Tracing substitutions in a minibinder against a bacterial Bro-N domain-containing protein

The starting design is a 78-residue minibinder that meets its target, a bacterial Bro-N domain-containing protein, mainly through its β-strands. All structures and binding outcomes here are computed from modelled complexes, not measured.

Target sequence: MNEIEIYKSPDNKIELQVNLENETVWLSQKQMAELFDKDSNTIGLHLKNIYSEQELIEKSTTEFFSVVQTEGKRKVTRNIKYFNLDAIISVGYRVNSKRGTQFRQWATQRLKDYPANFKTAA

Starting binder: DKREFVSQKPFKGKGFLLLEEDKEKKTYSFQIVSKKGTEPLTVPADKIKSIKDFKKYLKENPKEMKKYKKRLEELANQ

Computed backbone of the complex, before any changes:
Amino acid sequence: MNEIEIYKSPDNKIELQVNLENETVWLSQKQMAELFDKDSNTIGLHLKNIYSEQELIEKSTTEFFSVVQTEGKRKVTRNIKYFNLDAIISVGYRVNSKRGTQFRQWATQRLKDYPANFKTAA
Amino acid sequence: DKREFVSQKPFKGKGFLLLEEDKEKKTYSFQIVSKKGTEPLTVPADKIKSIKDFKKYLKENPKEMKKYKKRLEELANQ
């Protein structure tokens, strides 16, 4: 059974494609800010609290990836910290925004359909 | 700075394809991202004006998807 689940933001600006069996989604702090329509600093505070409260373990929910970014007319490669689906969901339950609400509704439905996918978050 | 996240397609823990939008130019950019390296990709800019166009391009070009998967594996293993 090859399950690909799709989350679409309410304004259709962002789409996540998730294979829930063997794959995870990775987002940077800035990308989570865009997903949830919040300031990046607000997302950073949620992440800090998630890890300081030991809701998740940072080493198991983060990874560094090299990404090309455009600064003016130059392309620059940067090593960026990304957060996996568990961290994204935890941030989603902390944000207060329309996008946060829609994401939580999507995530809750996925929990009902595929309970094993959220074991590590619980 | 004006690039915004649009979408990604993960490849079994090796990395992902990243799609971003340049809001000023109203164009899309595409790159392969792995833990050990990244590579910007050239896609038909005249054919990709939305997430829907991007998904259609990948579906209609399985040879390109196979090439992207192979390239991602090469980047991940360098």
């Amino acid at each position: 059974m090859n399950e690909i689940e799709i989350y679409k933001s309410p304004d259709n600006k962002i789409e996540l494609q998730v294979n829930l069996e063997n794959e995870t989604v990775w987002l940077s702090q800035k990308q989570m800010a865009e997903l949830f329509d919040k300031d990046s600093n607000t997302i950073g505070l949620h992440l800090k609290n998630i890890y300081s409260e030991q809701e998740l373990i940072e080493k198991s929910t983060t990874e560094f990836f090299s990404v090309v970014q455009t600064e003016g007319k130059r392309k620059v490669t940067r090593n960026i910290k990304y957060f996996n689906l568990d961290a994204i969901i935890s941030v989603g339950y902390r944000v207060n925004s329309k996008r946060g609400t829609q994401f939580r509704q999507w995530a809750t439905q996925r929990l009902k359909d595929y309970p094993a996918n959220f074991k590590t978050a619980a | 700075d004006k690039r915004e996240f649009v979408s990604q397609k993960p490849f079994k823990g090796k990395g992902f394809l990243l799609l971003e939008e340049d809001k000023e130019k109203k164009t899309y950019s595409f790159q392969i991202v792995s833990k050990k390296g990244t590579e910007p990709l050239t896609v038909p800019a005249d054919k990709i004006k939305s997430i829907k166009d991007f998904k259609k391009y990948l579906k209609e070009n399985p040879k390109e998807m196979k090439k992207y998967k192979k390239r991602l594996e090469e980047l991940a293993n360098q």

The binder's first strand runs alongside the target's Glu15, with binder Phe5 resting among target Ile14, Leu16, Leu27 and Gln31. On the next strand, binder Phe16 meets target Trp26, Phe65 and Tyr82. Further along, binder Gln31, Val33, Lys35 and Pro40 cover the target strand from Glu63 to Val68. Each design modifies the best one so far, called the parent, and substitutions always refer to the binder.

We begin with D1E/F5I/P10S. Phe5 occupies its largely hydrophobic site, while Asp1 grazes target Thr70 and Pro10 grazes target Gln17, Glu23 and Thr24. The predicted interface after these substitutions is less stable. No reliable pose emerges, so new contacts cannot be read. Branched isoleucine may fit poorly where a flat ring sat, although the other changes could contribute.

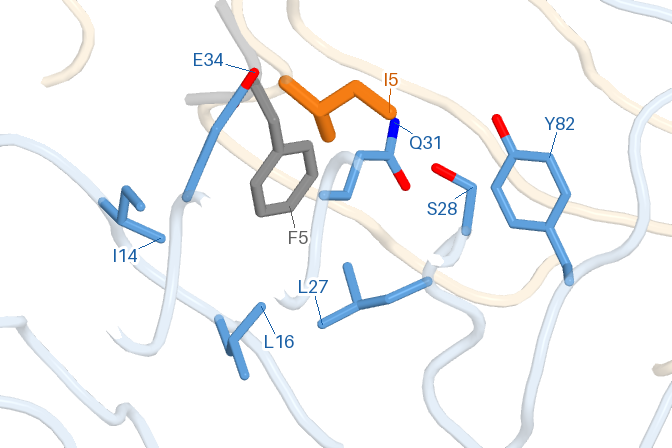
F5I laid onto the parent's pose, with the old side chain gray, the new one orange and target residues, including Ile14, Leu16 and Leu27, blue. Here and below, any dashes link polar atoms that lie close in one sampled model; a bond that most other predictions lack is treated as absent in the text.

D1V/I51V changes Asp1, at the fringe near target Thr70, and Ile51, a helix residue with no consistent target contact. This binder is predicted to grip the target worse, and its placement is uncertain. The parent's contacts do not explain the loss, and it stays the parent.

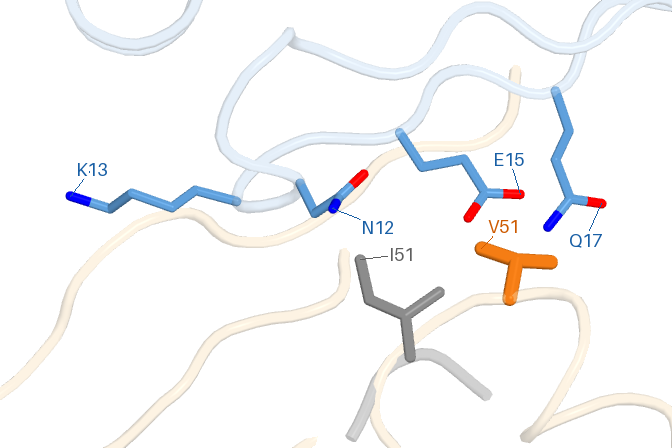
I51V overlaid on the parent's pose, with target Lys13, Glu15 and Gln17.

F5L/K12R replaces the ring lying against target Ile14, Leu16 and Leu27, plus a loop lysine that brushes target Glu23. The binder is expected to hold the target far less firmly, and it finds no convincing pose. Since arginine keeps the charge at a marginal contact, leucine is the likelier cause: hydrophobicity alone may not replace the ring's shape.

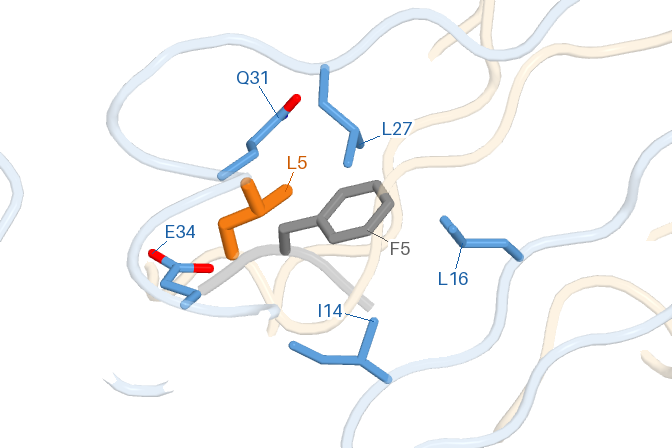
F5L overlaid on the parent's pose, with target Ile14, Leu16 and Leu27.

In E4L/V33F, the original Glu4 lies against target Glu34, and Val33 against target Phe65 and Val67. If these substitutions are applied, predicted binding goes down. The complex is too uncertain to inspect, but phenylalanine may be too bulky for a spot that valine fits.

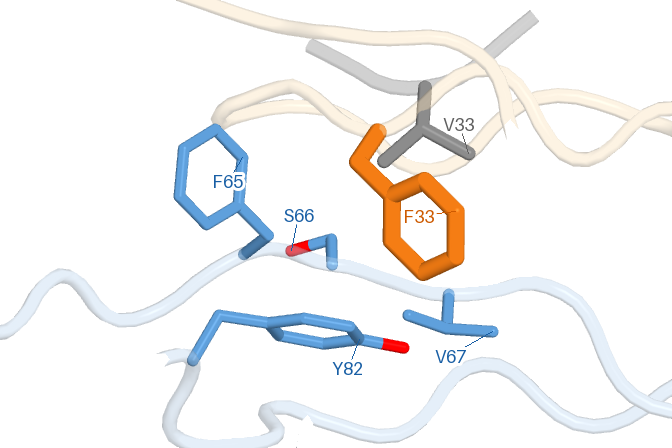
V33F beside target Phe65, Val67 and Tyr82.

F5I/F16P/K55I changes two interface rings: Phe5, by target Leu16 and Leu27, and Phe16, by target Trp26, Phe65 and Tyr82. Lys55 is a helix residue without steady target contact. Engineered into the parent, the set greatly loosens predicted binding and leaves no dependable pose. Besides the lost aromatic packing, proline lacks a backbone NH and may disrupt the second strand.

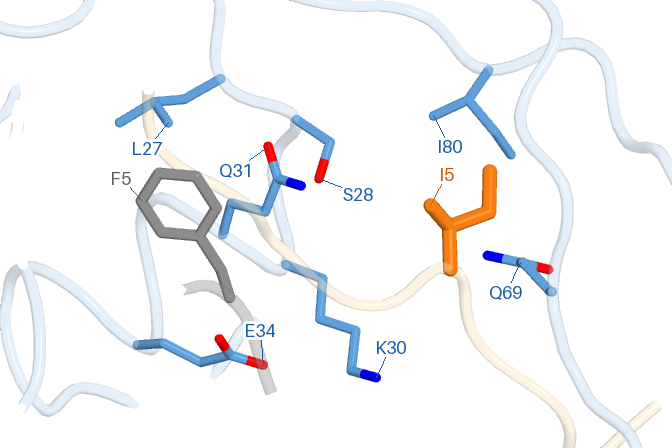
F5I placed on the parent's pose, with target Leu27, Gln31 and Glu34.

F16L/K55N changes Phe16, at the target's aromatic cluster, and the noncontacting Lys55. The modelled interface is much less stable, with no trustworthy arrangement of the chains. Leucine suits a strand and Phe5 is intact, so this result suggests that the ring at 16 matters in itself, though K55N is not separately tested.

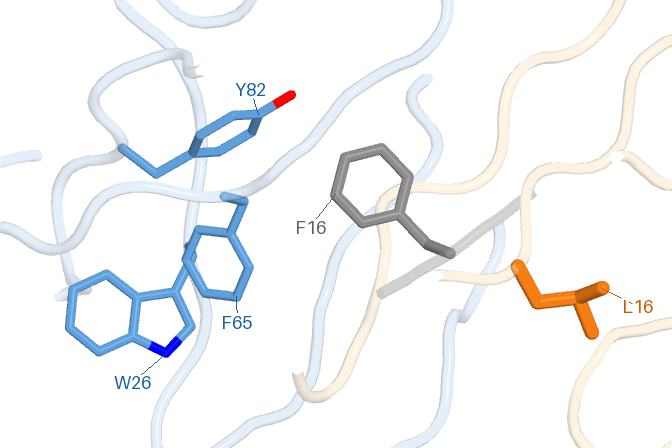
F16L with target Trp26, Phe65 and Tyr82.

Next is Q31M/G37L. The binder's Gln31 lies against target Val68 and hydrogen-bonds to its backbone, while Gly37 skims target Ser66. This binder is predicted to grip worse and cannot be placed with confidence. Methionine cannot reproduce the amide's hydrogen bond, and leucine may crowd a position that had no side chain.

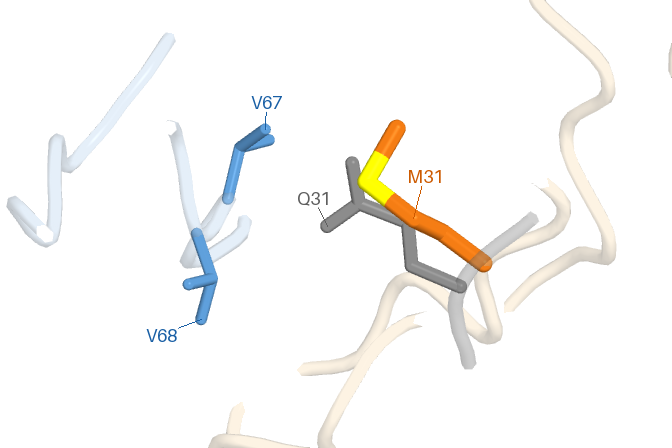
Q31M next to target Val67 and Val68.

L18R/E20A alters the second strand, where Leu18 lightly touches target Gln31, Val67 and Tyr82, and Glu20 just reaches target Gln31. That comparison follows a separate design, E4K/V33T/K35R, which changes Glu4 by target Glu34, Val33 on target Phe65 and Val67, and Lys35 on target Glu63 and Phe65. With E4K/V33T/K35R, the binder is expected to hold far less firmly, and no clear pose remains. Threonine puts a hydroxyl against a hydrophobic patch, which may cost more than any attraction between Lys4 and target Glu34 repays.

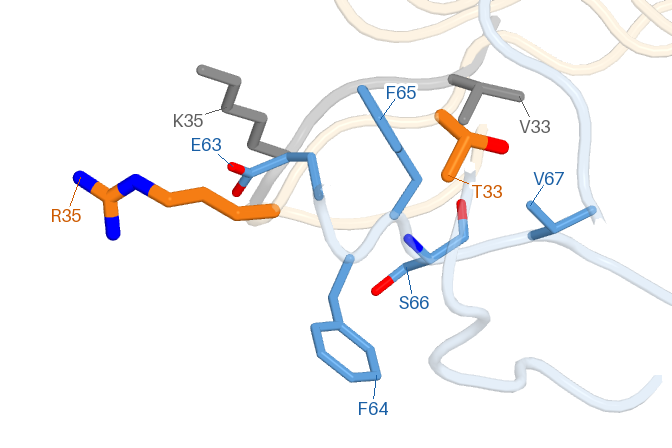
K35R and V33T placed on the parent's pose, with target Glu63, Phe65 and Val67.

If L18R/E20A is applied to the parent instead, replacing those two lightly touching residues, predicted binding goes down and the pose is unresolved. Arginine may be too long or too charged for the space near target Val67 and Tyr82, though losing Glu20 could also matter.

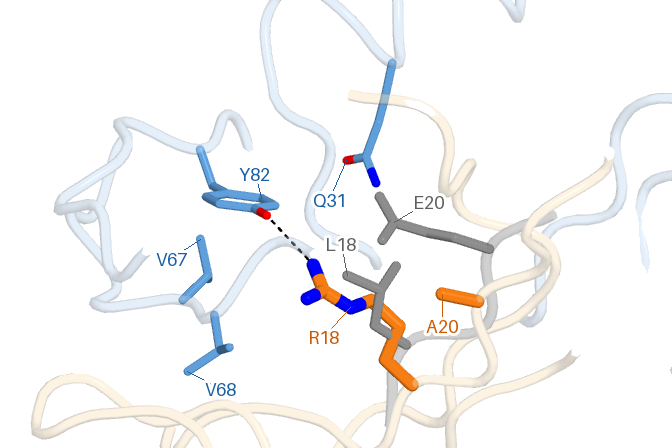
L18R and E20A with target Gln31, Val67 and Tyr82.

F5K/F11W exchanges Phe5, among target Ile14, Leu16 and Leu27, and Phe11, a loop residue in slight contact with target Glu23. In the model, the pair greatly loosens binding, and no credible complex forms. Placing a charge among hydrophobic side chains is costly, making Lys5 the more likely cause.

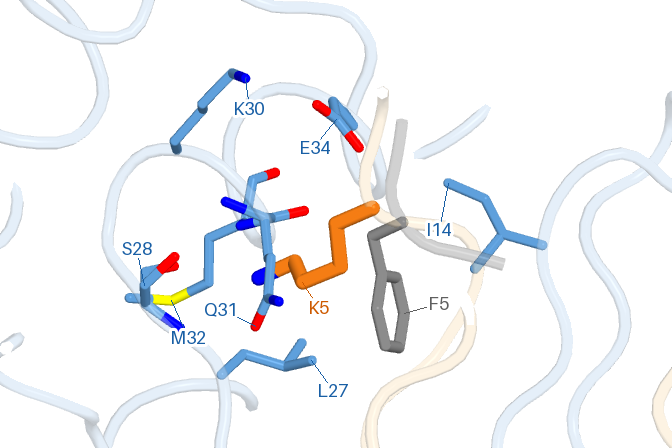
F5K laid onto the parent's pose, with target Ile14, Leu27 and Glu34.

E4Q/S7A concerns the first strand, where Glu4 lies against target Glu34 and Ser7 only grazes target Glu15. The predicted interface is more stable, and this design becomes the parent. Gln4 now barely reaches target Glu34, while Ala7 settles against target Glu15. Relief of repulsion between glutamates may help, but the earlier designs with Leu4 or Lys4 also removed that charge and fared worse. Their other substitutions may have masked a benefit, or Ala7 may supply this gain.

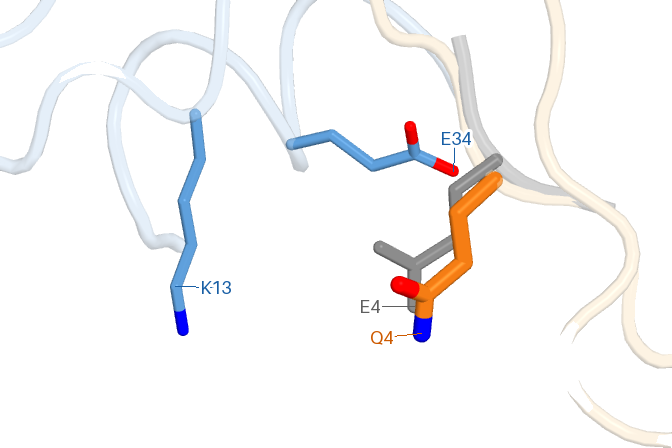
E4Q with target Lys13 and Glu34.

D1N/F11P changes Asp1, now brushing target Lys30, and Phe11, which has no steady target contact in this parent. The binder is predicted to grip far worse, without a reliable pose. Such faint contacts do not account for this; proline might distort the loop after the first strand.

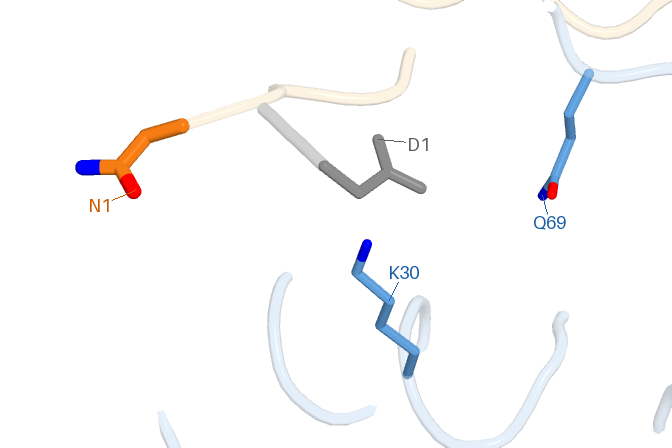
D1N overlaid on the parent's pose, with target Lys30 and Gln69.

F5I/V6R changes Phe5 in its hydrophobic site and its neighbour Val6, whose backbone pairs with that of target Glu15. The binder is expected to hold much less firmly, and its position is undetermined. The ring is lost again, and replacing strand-favoring valine may also weaken the pairing.

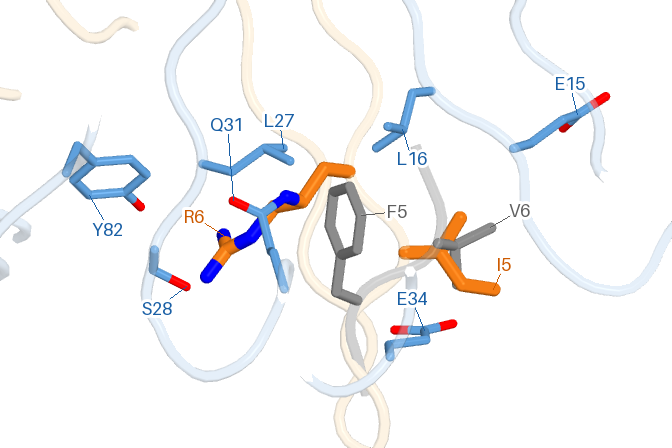
F5I and V6R with target Glu15, Leu16 and Leu27.

Consider V33G/K35L. Val33 rests on target Phe65, while Lys35 forms a salt bridge with target Glu63 and uses its backbone to hydrogen-bond to target Ser66. With this pair applied, predicted binding goes down sharply and no firm pose survives. Glycine removes the packing side chain and leucine removes the charge, so either could be responsible.

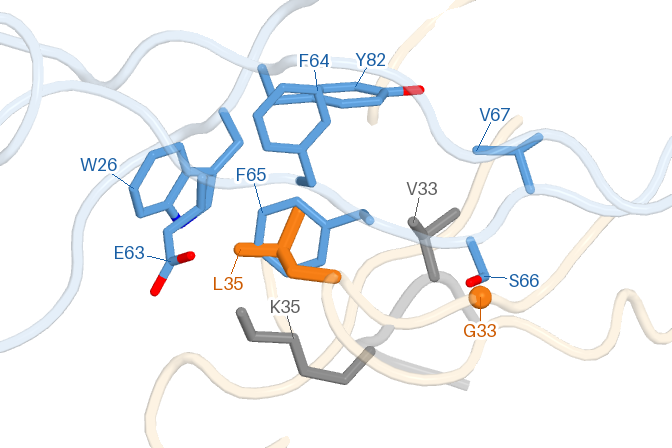
K35L and V33G laid onto the parent's pose, with target Glu63, Phe65 and Ser66.

F5A/K9R/K12Q changes Phe5 by target Ile14, Leu16 and Leu27, Lys9 against target Gln17, and Lys12, which now lacks steady contact. Together they greatly loosen predicted binding, leaving the complex ill-defined. Alanine probably leaves the ring's site mostly empty, consistent with the losses in the other designs lacking Phe5.

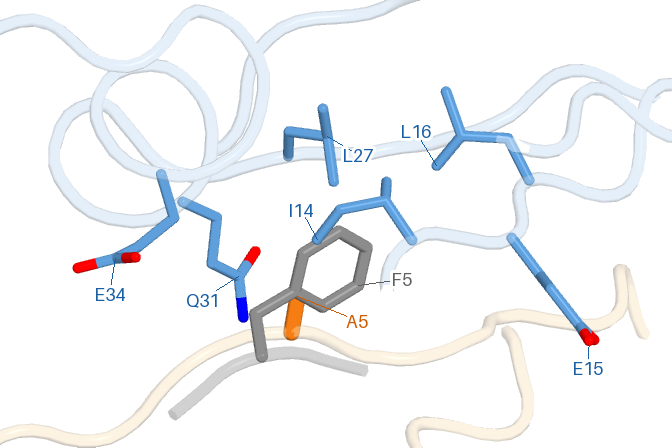
F5A with target Ile14, Leu16 and Leu27.

In P10T/K55E, the outgoing Pro10 lies against target Gln17 and Thr24, and Lys55 makes no steady contact. The modelled interface is more stable, and both substitutions are carried forward. Thr10 pairs backbone to backbone with target Gln17, also hydrogen-bonds to that backbone and to target Glu23, and nestles against target Val18 and Glu23. Binder Lys14 gains a salt bridge with target Glu63, while Glu55 stays out of contact.

Threonine supplies the backbone NH and hydroxyl that proline lacks, plausibly extending the strand pairing. Serine offers both too, but it was tried alongside F5I and lacks threonine's branched shape. An indirect effect of Glu55 remains possible.

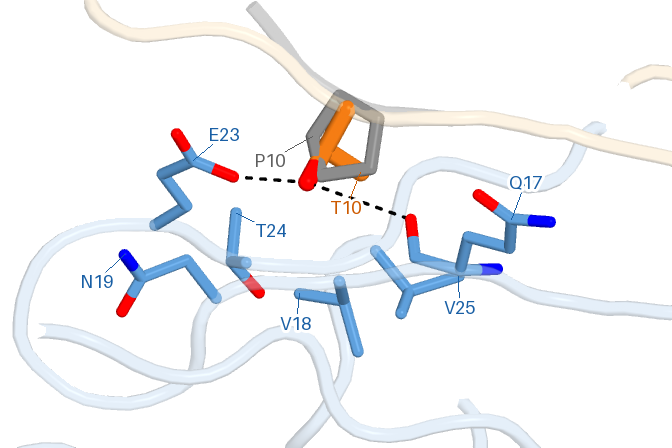
P10T with target Gln17, Val18 and Glu23.

A7I/E39Q changes Ala7, which sits against target Glu15, and Glu39, which has no steady target contact. This binder is predicted to grip far worse. Ile7 hardly touches target Glu15, and Gln39 remains out of contact. Binder Phe5 leaves target Ile14 and Leu16 and meets Asn12, binder Val6 picks up target Ile14 and Gln31, and binder Arg3 loses its backbone bond to target Lys30. The larger residue at 7 seems to push the first strand out of position. The parent is kept.

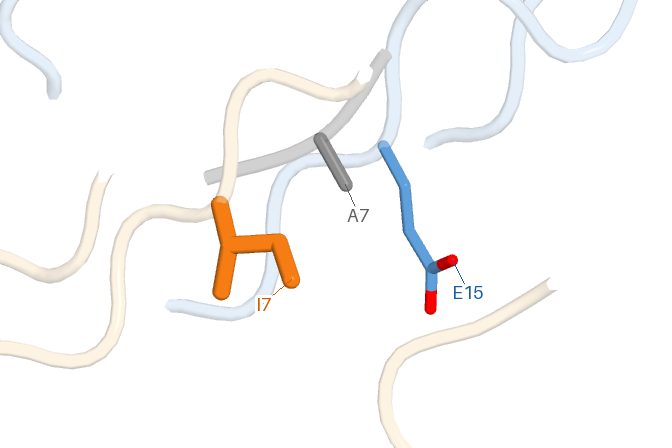
A7I beside target Glu15.

R3S/L18Q/T38G touches three strands. Arg3 lies against target Gln69 and bonds through its backbone to target Lys30; Leu18 grazes target Gln31 and Tyr82; Thr38 grazes target Val68. The binder is expected to hold more firmly, and it becomes the parent.

Ser3 keeps the bond to target Lys30, Gln18 hydrogen-bonds to target Gln31, and Gly38 pairs with the backbone of target Ser66. Binder Lys9 gains a hydrogen bond to target Gln17, and Thr10 reaches target Val25 and the backbone of Asn19. A neutral amide may suit position 18 better than leucine or arginine, and glycine may let the backbones approach, but the individual contributions are unknown.

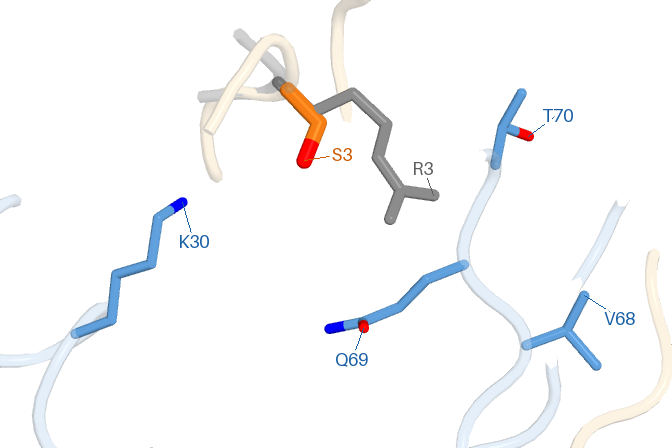
R3S with target Lys30, Val68 and Gln69.

K2S/M65D changes a loop lysine and a helix methionine, neither in steady contact with the target. If it is applied, predicted binding goes down. The new residues also stay out of contact. Binder Lys35 gains a hydrogen bond to the backbone of target Phe64, but the Lys9 bond and one Thr10 bond to target Gln17 are lost, as is Gly38's pairing with target Ser66. The effect appears indirect, perhaps because aspartate unsettles the binder's helix.

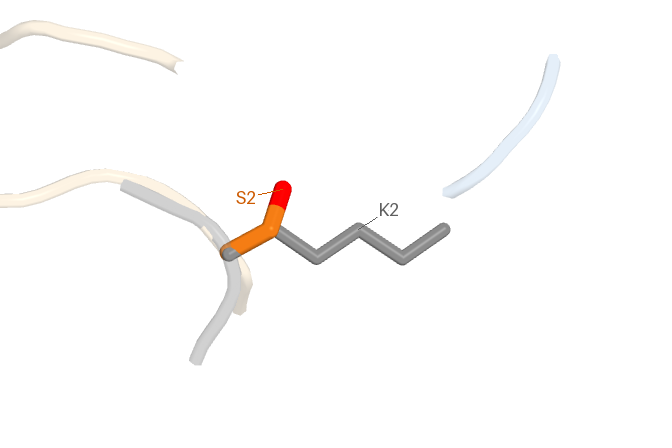
K2S, with no target residue close enough to be drawn.

The best design overall is the starting binder with R3S/E4Q/S7A/P10T/L18Q/T38G/K55E. It is predicted to bind far better than the start, and its interface is modelled with confidence.

Final binder: DKSQFVAQKTFKGKGFLQLEEDKEKKTYSFQIVSKKGGEPLTVPADKIKSIKDFEKYLKENPKEMKKYKKRLEELANQ

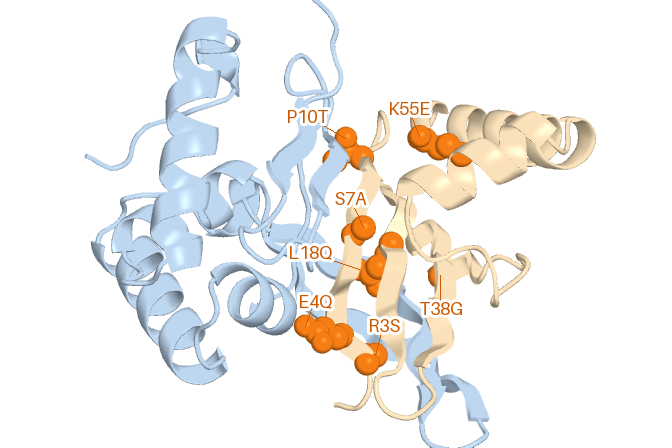
The whole final complex, with the target pale blue, the binder pale orange and side chains that differ from the start as orange spheres.

For this target, the predictions favor a binder with two aromatic anchors: Phe5 against target Ile14, Leu16 and Leu27, and Phe16 against target Trp26, Phe65 and Tyr82. They also favor a first strand whose backbone pairs with target Glu15 and Gln17 through positions 6, 8 and 10, with a small alanine at 7 and threonine at 10. On the target's Glu63 to Val68 strand, the preferred binder residues are a compact valine at 33, lysines at 14 and 35 near target Glu63, glutamine at 31 for the backbone of target Val68, and glycine at 38 beside target Ser66. Glutamine at 18 provides a partner for target Gln31.

The predictions argue against replacing either ring with an aliphatic residue, putting charge at 5, adding bulk at 7, changing the size or polarity of Val33, or introducing proline at 11 or 16. Even residues outside the interface warrant care. Because every design combines substitutions, these preferences are inferences, best supported where losses recur, as at Phe5.